# Reading a nanobody interface on ribosomal protein L23

The starting design is a 117-residue nanobody that rests its CDR3 loop, part of CDR2 and some framework against ribosomal protein L23 from Hamiltosporidium. The structures and binding outcomes here all come from computer prediction, and none was measured at the bench.

Target sequence: MSKNVLKNEIFDTSKKIYTKKNNKKFYKRVVPRSVDAPASEIIRYGLNNENAAKSMEKNNTMIFICDNRATKPQIKKAVEELYGTSVSKVRTLNTIQGAKKAYVRMVEPGEALRVASKAGIME

Starting nanobody: QVQLQESGGGLVEAGGSLRLSCLGSGLTSSLESEGWFRQAPGKEREFVASIIFSNGRTNYADSVKGRFTISRDNAKNTVYLQMSSLKPEDTAVYYCAGGSLFFFNVWGQGTQVTVSS

The predicted pose of the binder on its target:
């Protein structure tokens, strides 16, 4: 098996049309996005507006815009691996523009601000 | 300090192509990624595409996937957005942005792209 072959693409490359019993449900879910997908496929960008800054200071929570197919476990893993931190909770909502906004609360107090400083968005 | 300047915008007919450029100047070695965003009149700015400099990985909004390609020329400190199969819905001011991984804190002034039907 070539390690460089993108196994996720083999499993997650298409939607299949599936017909059963003349039911109006013609689609079976094709191979879902890989659980081990890299952070670049999960996270699009982090917010650095005034509300995001308040969330980091007051709620130890960072806000990310993610792929709309990203799951809470995928987002948690991506943030933990990217910043070397522990995440206690991920809350999500879908936006009108087909993205997922994720509120990622850190375990350790002050950790959201520490990560922001390391990322160069806080002094 | 880092400055970003977009170019290549203009008027194009539907189905056409444009290539946008984002030239970085100043302390560009501090950038780890760049992305493109767009904002249509009366709408919020939306993500279009991004590229991570260290490994070349890219991400695209679903609305542009398969039609737009982001790339980088390291020698010229320039990131490109190749847009093809353009639709009237792609009409917007396009902004390039740069910064650390997944955080964009440097922004260009924007370039207008208008796609006529």
């Amino acid at each position: 098996m070539s390690k460089n072959v993108l196994k996720n693409e083999i499993f997650d490359t298409s939607k299949k049309i599936y017909t059963k019993k003349n039911n109006k449900k013609f689609y079976k879910r094709v191979v879902p996005r890989s659980v081990d997908a890299p952070a670049s496929e999960i996270i699009r960008y982090g917010l650095n507006n005034e509300n995001a800054a308040k969330s980091m200071e007051k709620n130890n929570t960072m806000i990310f815009i993610c792929d709309n197919r990203a799951t809470k476990p995928q987002i948690k893993k991506a943030v933990e691996e990217l910043y070397g931190t522990s995440v206690s909770k991920v809350r999500t909502l879908n936006t009108i523009q087909g993205a997922k906004k994720a509120y990622v609360r850190m375990v350790e107090p002050g950790e959201a601000l520490r990560v922001a400083s390391k990322a160069g968005i806080m002094e | 300090q880092v400055q970003l300047q977009e170019s290549g915008g203009g008027l194009v007919e539907a189905g056409g192509s444009l290539r946008l450029s984002c030239l970085g100047s100043g302390l560009t070695s501090s950038l780890e990624s760049e992305g493109w965003f767009r904002q249509a009149p009366g709408k919020e700015r939306e993500f279009v595409a991004s590229i991570i400099f260290s490994n070349g990985r890219t991400n695209y909004a679903d609305s542009v996937k398969g039609r737009f390609t982001i790339s980088r020329d390291n020698a010229k400190n320039t990131v490109y957005l190749q847009m093809s199969s353009l639709k009237p819905e792609d009409t917007a001011v396009y902004y390039c942005a740069g910064g650390s991984l997944f955080f964009f804190n440097v922004w260009g002034q924007g370039t207008q792209v208008t796609v006529s039907s």

Numbering runs sequentially along each chain, without an antibody numbering scheme. Mutations always refer to the binder.

In CDR3, F102 lies against target S40, I43 and L82 and pairs its backbone with target G46. F103 contacts target G46, M62, F64, A119 and I121. Binder F104, F37 and F47 gather around target Y45, while CDR2 meets the target near S40.

Each variant is built on the running best and compared with it. Its mutations are carried forward only if it becomes the new running best.

## The CDR3 aromatic run

What do R57N in CDR2 and F102L in CDR3 do to the starting design?

Predicted binding is improved, and this variant becomes the running best. R57 lay against target P38 and S40, which N57 only grazes. L102 keeps target I43 and the backbone pairing, exchanging target S40 and L82 for R44. Binder N59 gains a hydrogen bond to the target E41 backbone, and L101 settles against target Y83. Either mutation could be responsible.

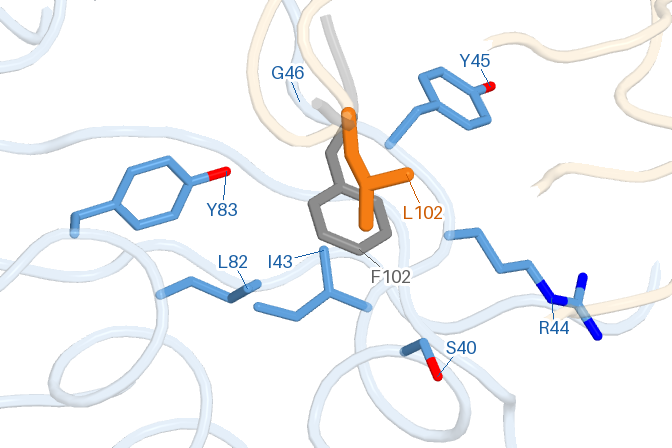
F102L near target S40, I43 and L82, with the old side chain gray, the new one orange and target residues blue. In every panel, a dashed line is a polar contact in that particular model; a bond that most other predictions lack is treated as absent in the text.

How does the design respond to L102E with N105T?

Predicted binding is sharply reduced, and no reliable pose emerges. L102 touched target I43 and R44, and N105 hydrogen-bonded to the target G120 backbone. Burying a charge among nonpolar groups may be costly, though the threonine could also matter.

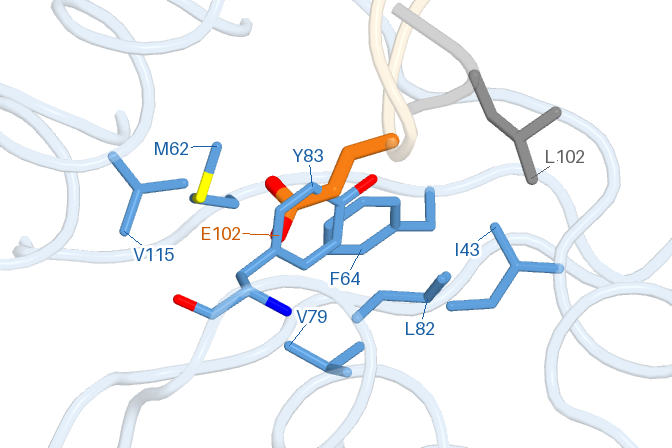
L102E, overlaid on the earlier pose, with target I43, F64 and L82.

What if F103L and F104V replace neighboring rings?

The result is greatly reduced predicted binding, with an uncertain placement. F103 contacted a hydrophobic patch including target L47, M62, F64 and I121, while F104 covered target Y45. Smaller aliphatic side chains probably cannot fill the same space.

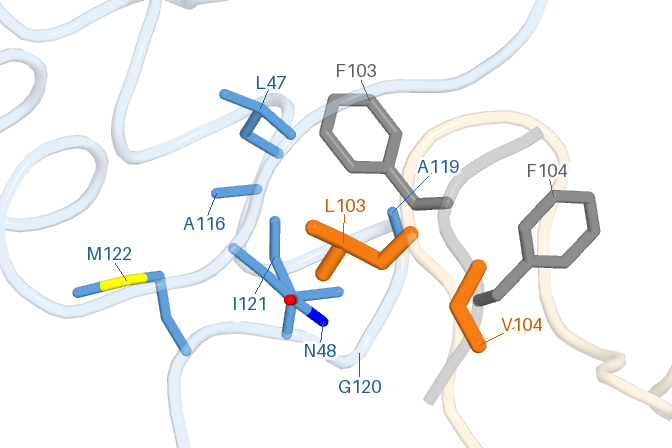
F103L and F104V, overlaid on the earlier pose, with target L47, N48 and I121.

## CDR2 and its CDR3 partners

Where do N59Q and S100L lead?

They leave predicted binding essentially unchanged, so neither is kept. Q59 retains the asparagine's hydrogen bonds to the backbone of target S40 and E41 and adds one to that of target I43. L100 touches target A119, as serine did. An extra hydrogen bond need not bring a net gain.

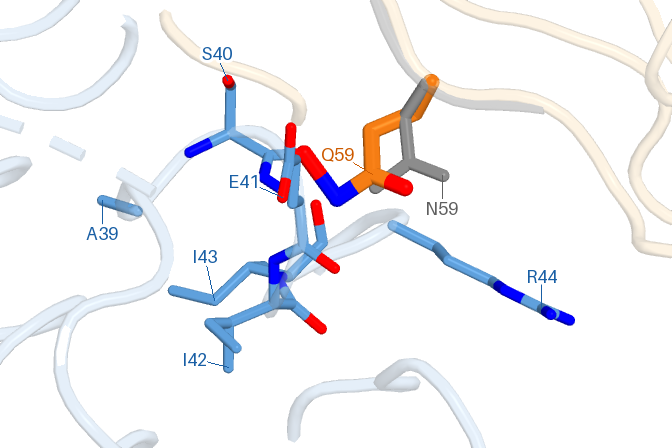
N59Q with target S40, E41 and I43, the old binder overlaid on the new pose.

How does CDR2 fare with T58Q and N59L?

Predicted binding is reduced. T58 brushed target S40 and E41, whereas Q58 makes no lasting contact. L59 lies against target E41 and R44, but its side chain cannot hydrogen-bond to the target backbone, which may explain the decline. A salt bridge from binder K65 to target D67 also disappears.

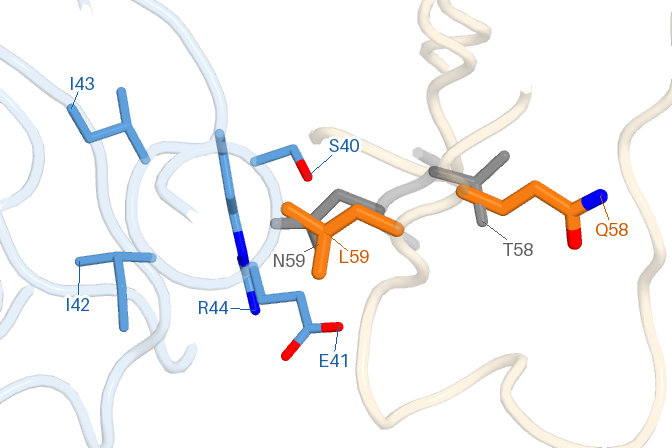
N59L and T58Q beside target S40, E41 and R44.

What follows from N59R together with F103L?

This pair reduces predicted binding severely and leaves the pose unresolved. Arginine replaces a compact amide that bonded to target S40 and E41, and leucine replaces the ring on target M62 and F64. F103L recurs in a large decline, making it a suspect, but it is never tested alone.

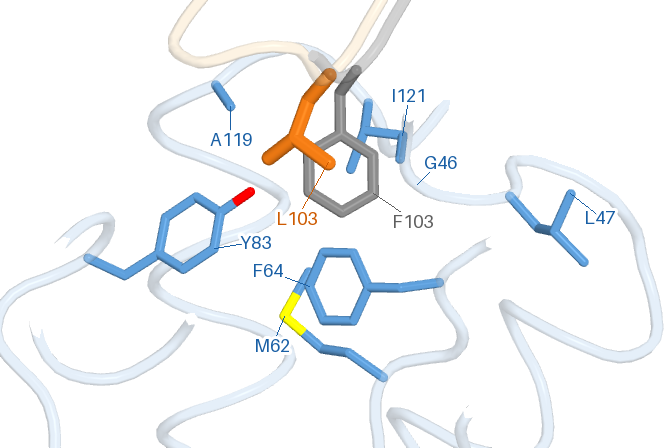
F103L among target M62, F64 and I121.

What happens with I52P in CDR2 and L102R in CDR3?

Predicted binding is much reduced, without a dependable pose. I52 rested on target S40, and proline may distort its loop. Arginine brings a charge where leucine met target I43 and R44, which suggests that this spot dislikes charge of either sign.

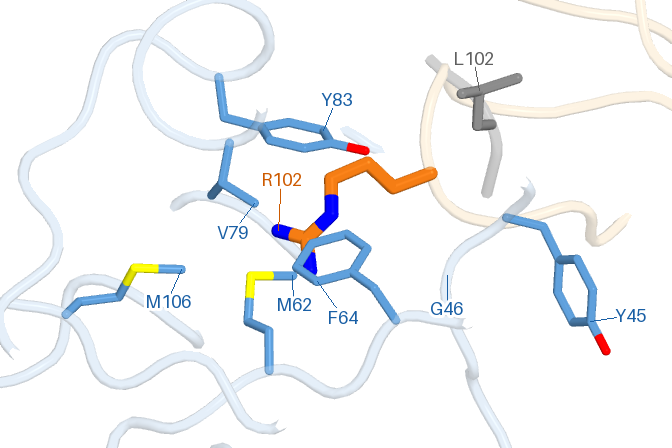
L102R, overlaid on the earlier pose, with target Y45, F64 and Y83.

## CDR3 against the target helices

How do L101D and L102M compare with the leucines they replace?

With these, predicted binding is reduced. D101 keeps the contact and backbone hydrogen bond with target Y83 and adds target A119, which binder S100 loses. M102 exchanges target R44 for S40 and L82. The contacts do not clearly explain the result, though aspartate may be costly to shield from water.

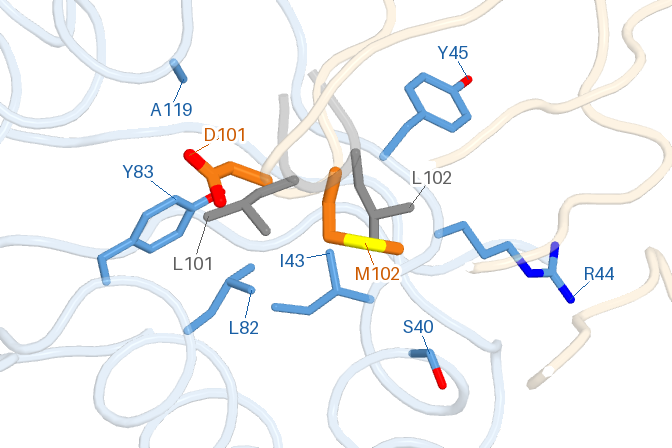
L102M and L101D with target I43, L82 and Y83.

What is the effect of S100L with L102Y?

Predicted binding is greatly improved, giving a new running best that carries N57, L100 and Y102. Position 100 still touches target A119. Y102 spans target S40, I43 and L82, keeps the backbone pairing with target G46, and adds a hydrogen bond to the target S40 backbone. Binder L101 now also reaches target K118 and A119.

A ring with a polar tip seems well suited to a nonpolar surface edged by exposed backbone. Because S100L earlier appeared in a neutral variant, tyrosine is the likelier cause, although it is not isolated.

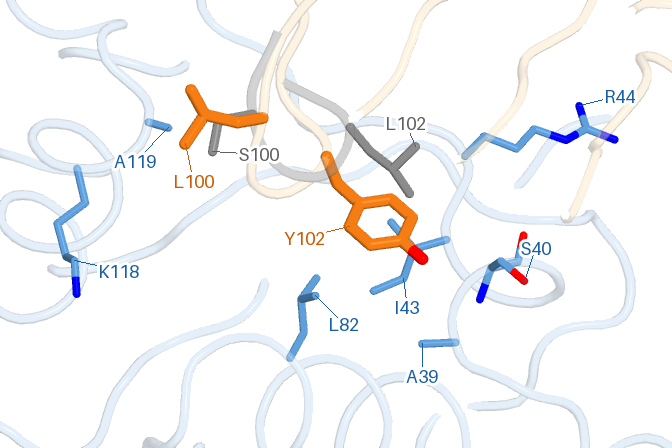
L102Y and S100L with target S40, I43, L82 and A119.

What comes of L100Q and F103I?

Predicted binding is heavily reduced, and the binder cannot be placed with confidence. Glutamine makes the contact with target A119 more polar, while branched isoleucine probably fits poorly where a flat ring met target M62, F64 and I121.

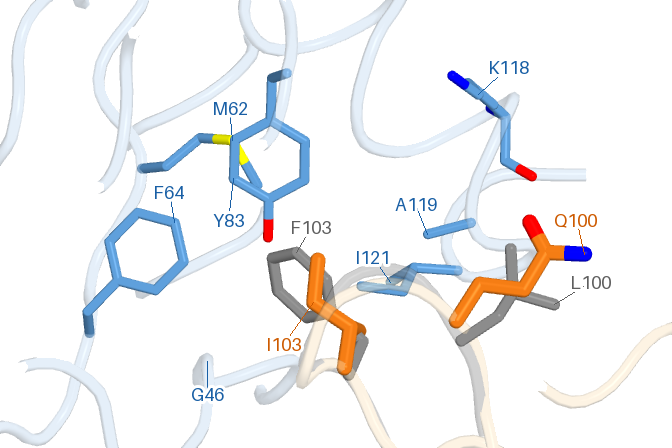
F103I and L100Q near target M62, F64 and A119.

And L100M with L101F?

These give strongly reduced predicted binding. M100 only skims target K118 and A119, where leucine rested on the latter. F101 keeps the leucine's contacts with target Y83, K118 and A119, but binder N105 loses target I121 and its hydrogen bond to the A119 backbone. The bulkier ring may be shifting the loop.

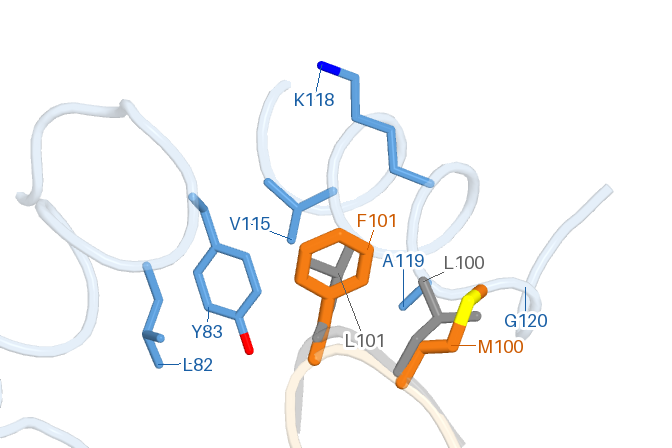
L101F and L100M beside target Y83, K118 and A119.

How does I52R with Y102N turn out?

Predicted binding is reduced. Position 52 is marginal before and after, brushing first target S40 and then L82. N102 hydrogen-bonds to the target I43 backbone and still pairs with target G46, but gives up the ring's packing and its bond to target S40. A small polar group apparently cannot replace that coverage.

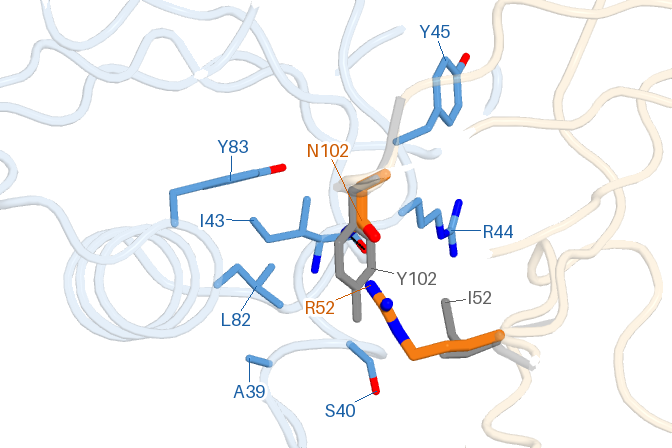
Y102N and I52R with target S40, I43 and L82.

What about L101V combined with N105E?

There is a large reduction in predicted binding, and the pose is in doubt. Valine may be too short to span target Y83, K118 and A119. N105 hydrogen-bonded to the backbone of target A119 and G120, and glutamate cannot donate such bonds.

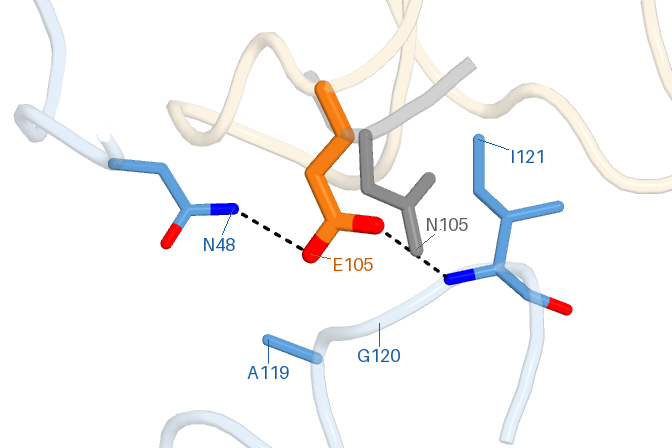
N105E near target N48, A119, G120 and I121.

## Rings and flanks of CDR3

What does moving a hydroxyl, through Y102F and F104Y, do?

It leaves predicted binding far reduced. F102 still covers target S40, I43 and L82 but lacks the hydrogen bond to the S40 backbone. Y104 stays on target Y45, while its backbone bond to target N48 and the bond from binder N105 to target A119 vanish. The missing hydroxyl, the added one or both could be responsible.

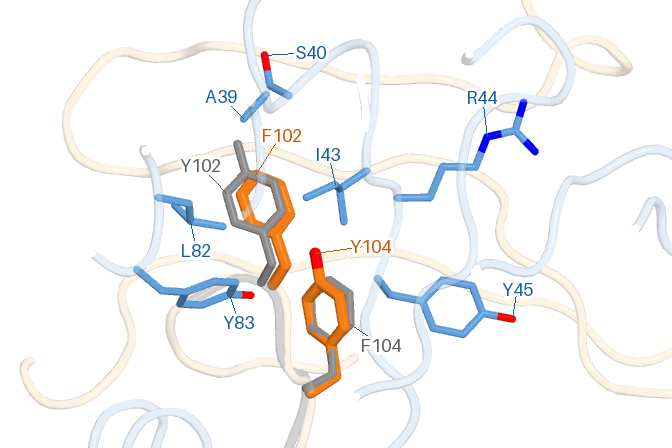
Y102F and F104Y with target S40, I43, Y45 and L82.

How do E32D in CDR1 and L101M in CDR3 perform?

Predicted binding is improved, and both mutations join the running best. Neither E32 nor D32 holds a contact with the target. M101 keeps the leucine's contacts with target Y83, K118 and A119, and binder F104 loses its backbone bond to target N48. These contacts do not explain the gain, though flexible methionine may fit more comfortably.

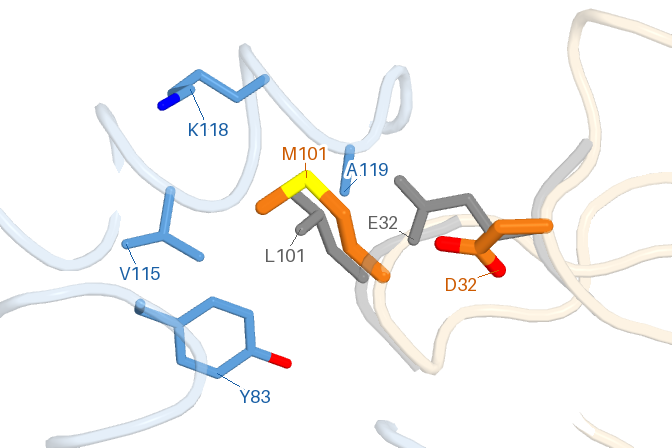
L101M and E32D, with target Y83, V115, K118 and A119.

What results from F103Y with F104M?

Predicted binding is markedly reduced. Y103 keeps the phenylalanine's partners and adds target N48, and M104 remains on target Y45. The contacts give no clear reason, but a hydroxyl in the hydrophobic patch or the loss of a ring at 104 could be costly.

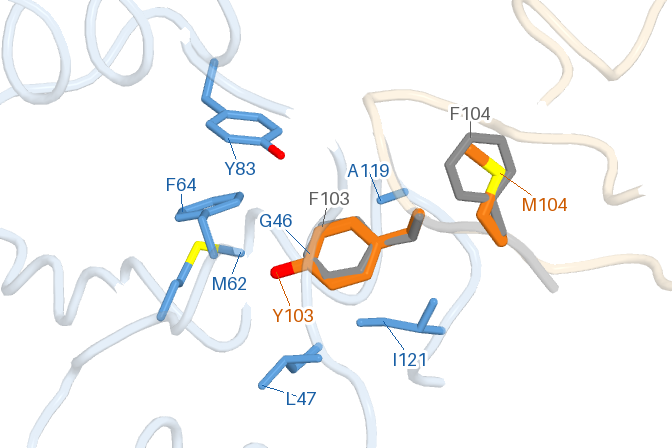
F103Y and F104M with target L47, M62, F64 and I121.

## What the target asks of a binder

The overall best design carries E32D, R57N, S100L, L101M and F102Y, and its predicted binding is greatly improved over the start, with a confidently modelled interface.

Final nanobody: QVQLQESGGGLVEAGGSLRLSCLGSGLTSSLDSEGWFRQAPGKEREFVASIIFSNGNTNYADSVKGRFTISRDNAKNTVYLQMSSLKPEDTAVYYCAGGLMYFFNVWGQGTQVTVSS

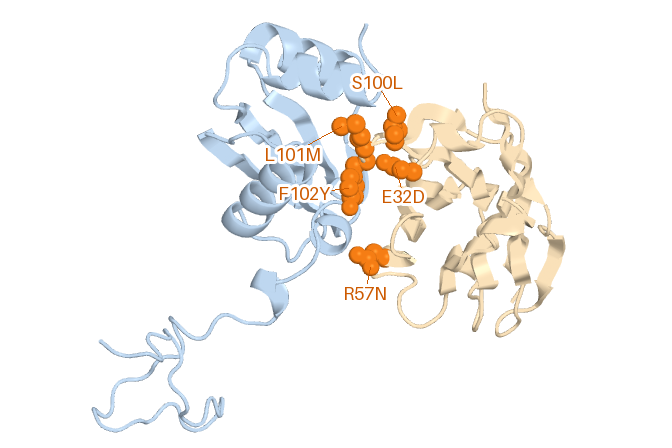
The final complex, with the target pale blue, the binder pale orange and side chains that differ from the start as orange spheres.

Since mutations always came in pairs, preferences at single positions are inferences. The predictions favor an interface centered on CDR3. Tyrosine at 102 covers target I43 and L82 and bonds to the S40 backbone. Phenylalanine suits both 103, against target M62, F64 and I121, and 104, where it joins binder F37 and F47 around target Y45.

Beside this core, they favor methionine or leucine at 101 against target Y83, K118 and A119, with leucine accepted at 100. Asparagine at 105 and an amide at 59 supply hydrogen bonds to the target backbone.

They argue against charge or a small polar group at 102, any of the tested replacements for F103 or F104, and aspartate, valine or phenylalanine at 101. Leucine or arginine at 59 and threonine or glutamate at 105 likewise appear only in variants with reduced predicted binding.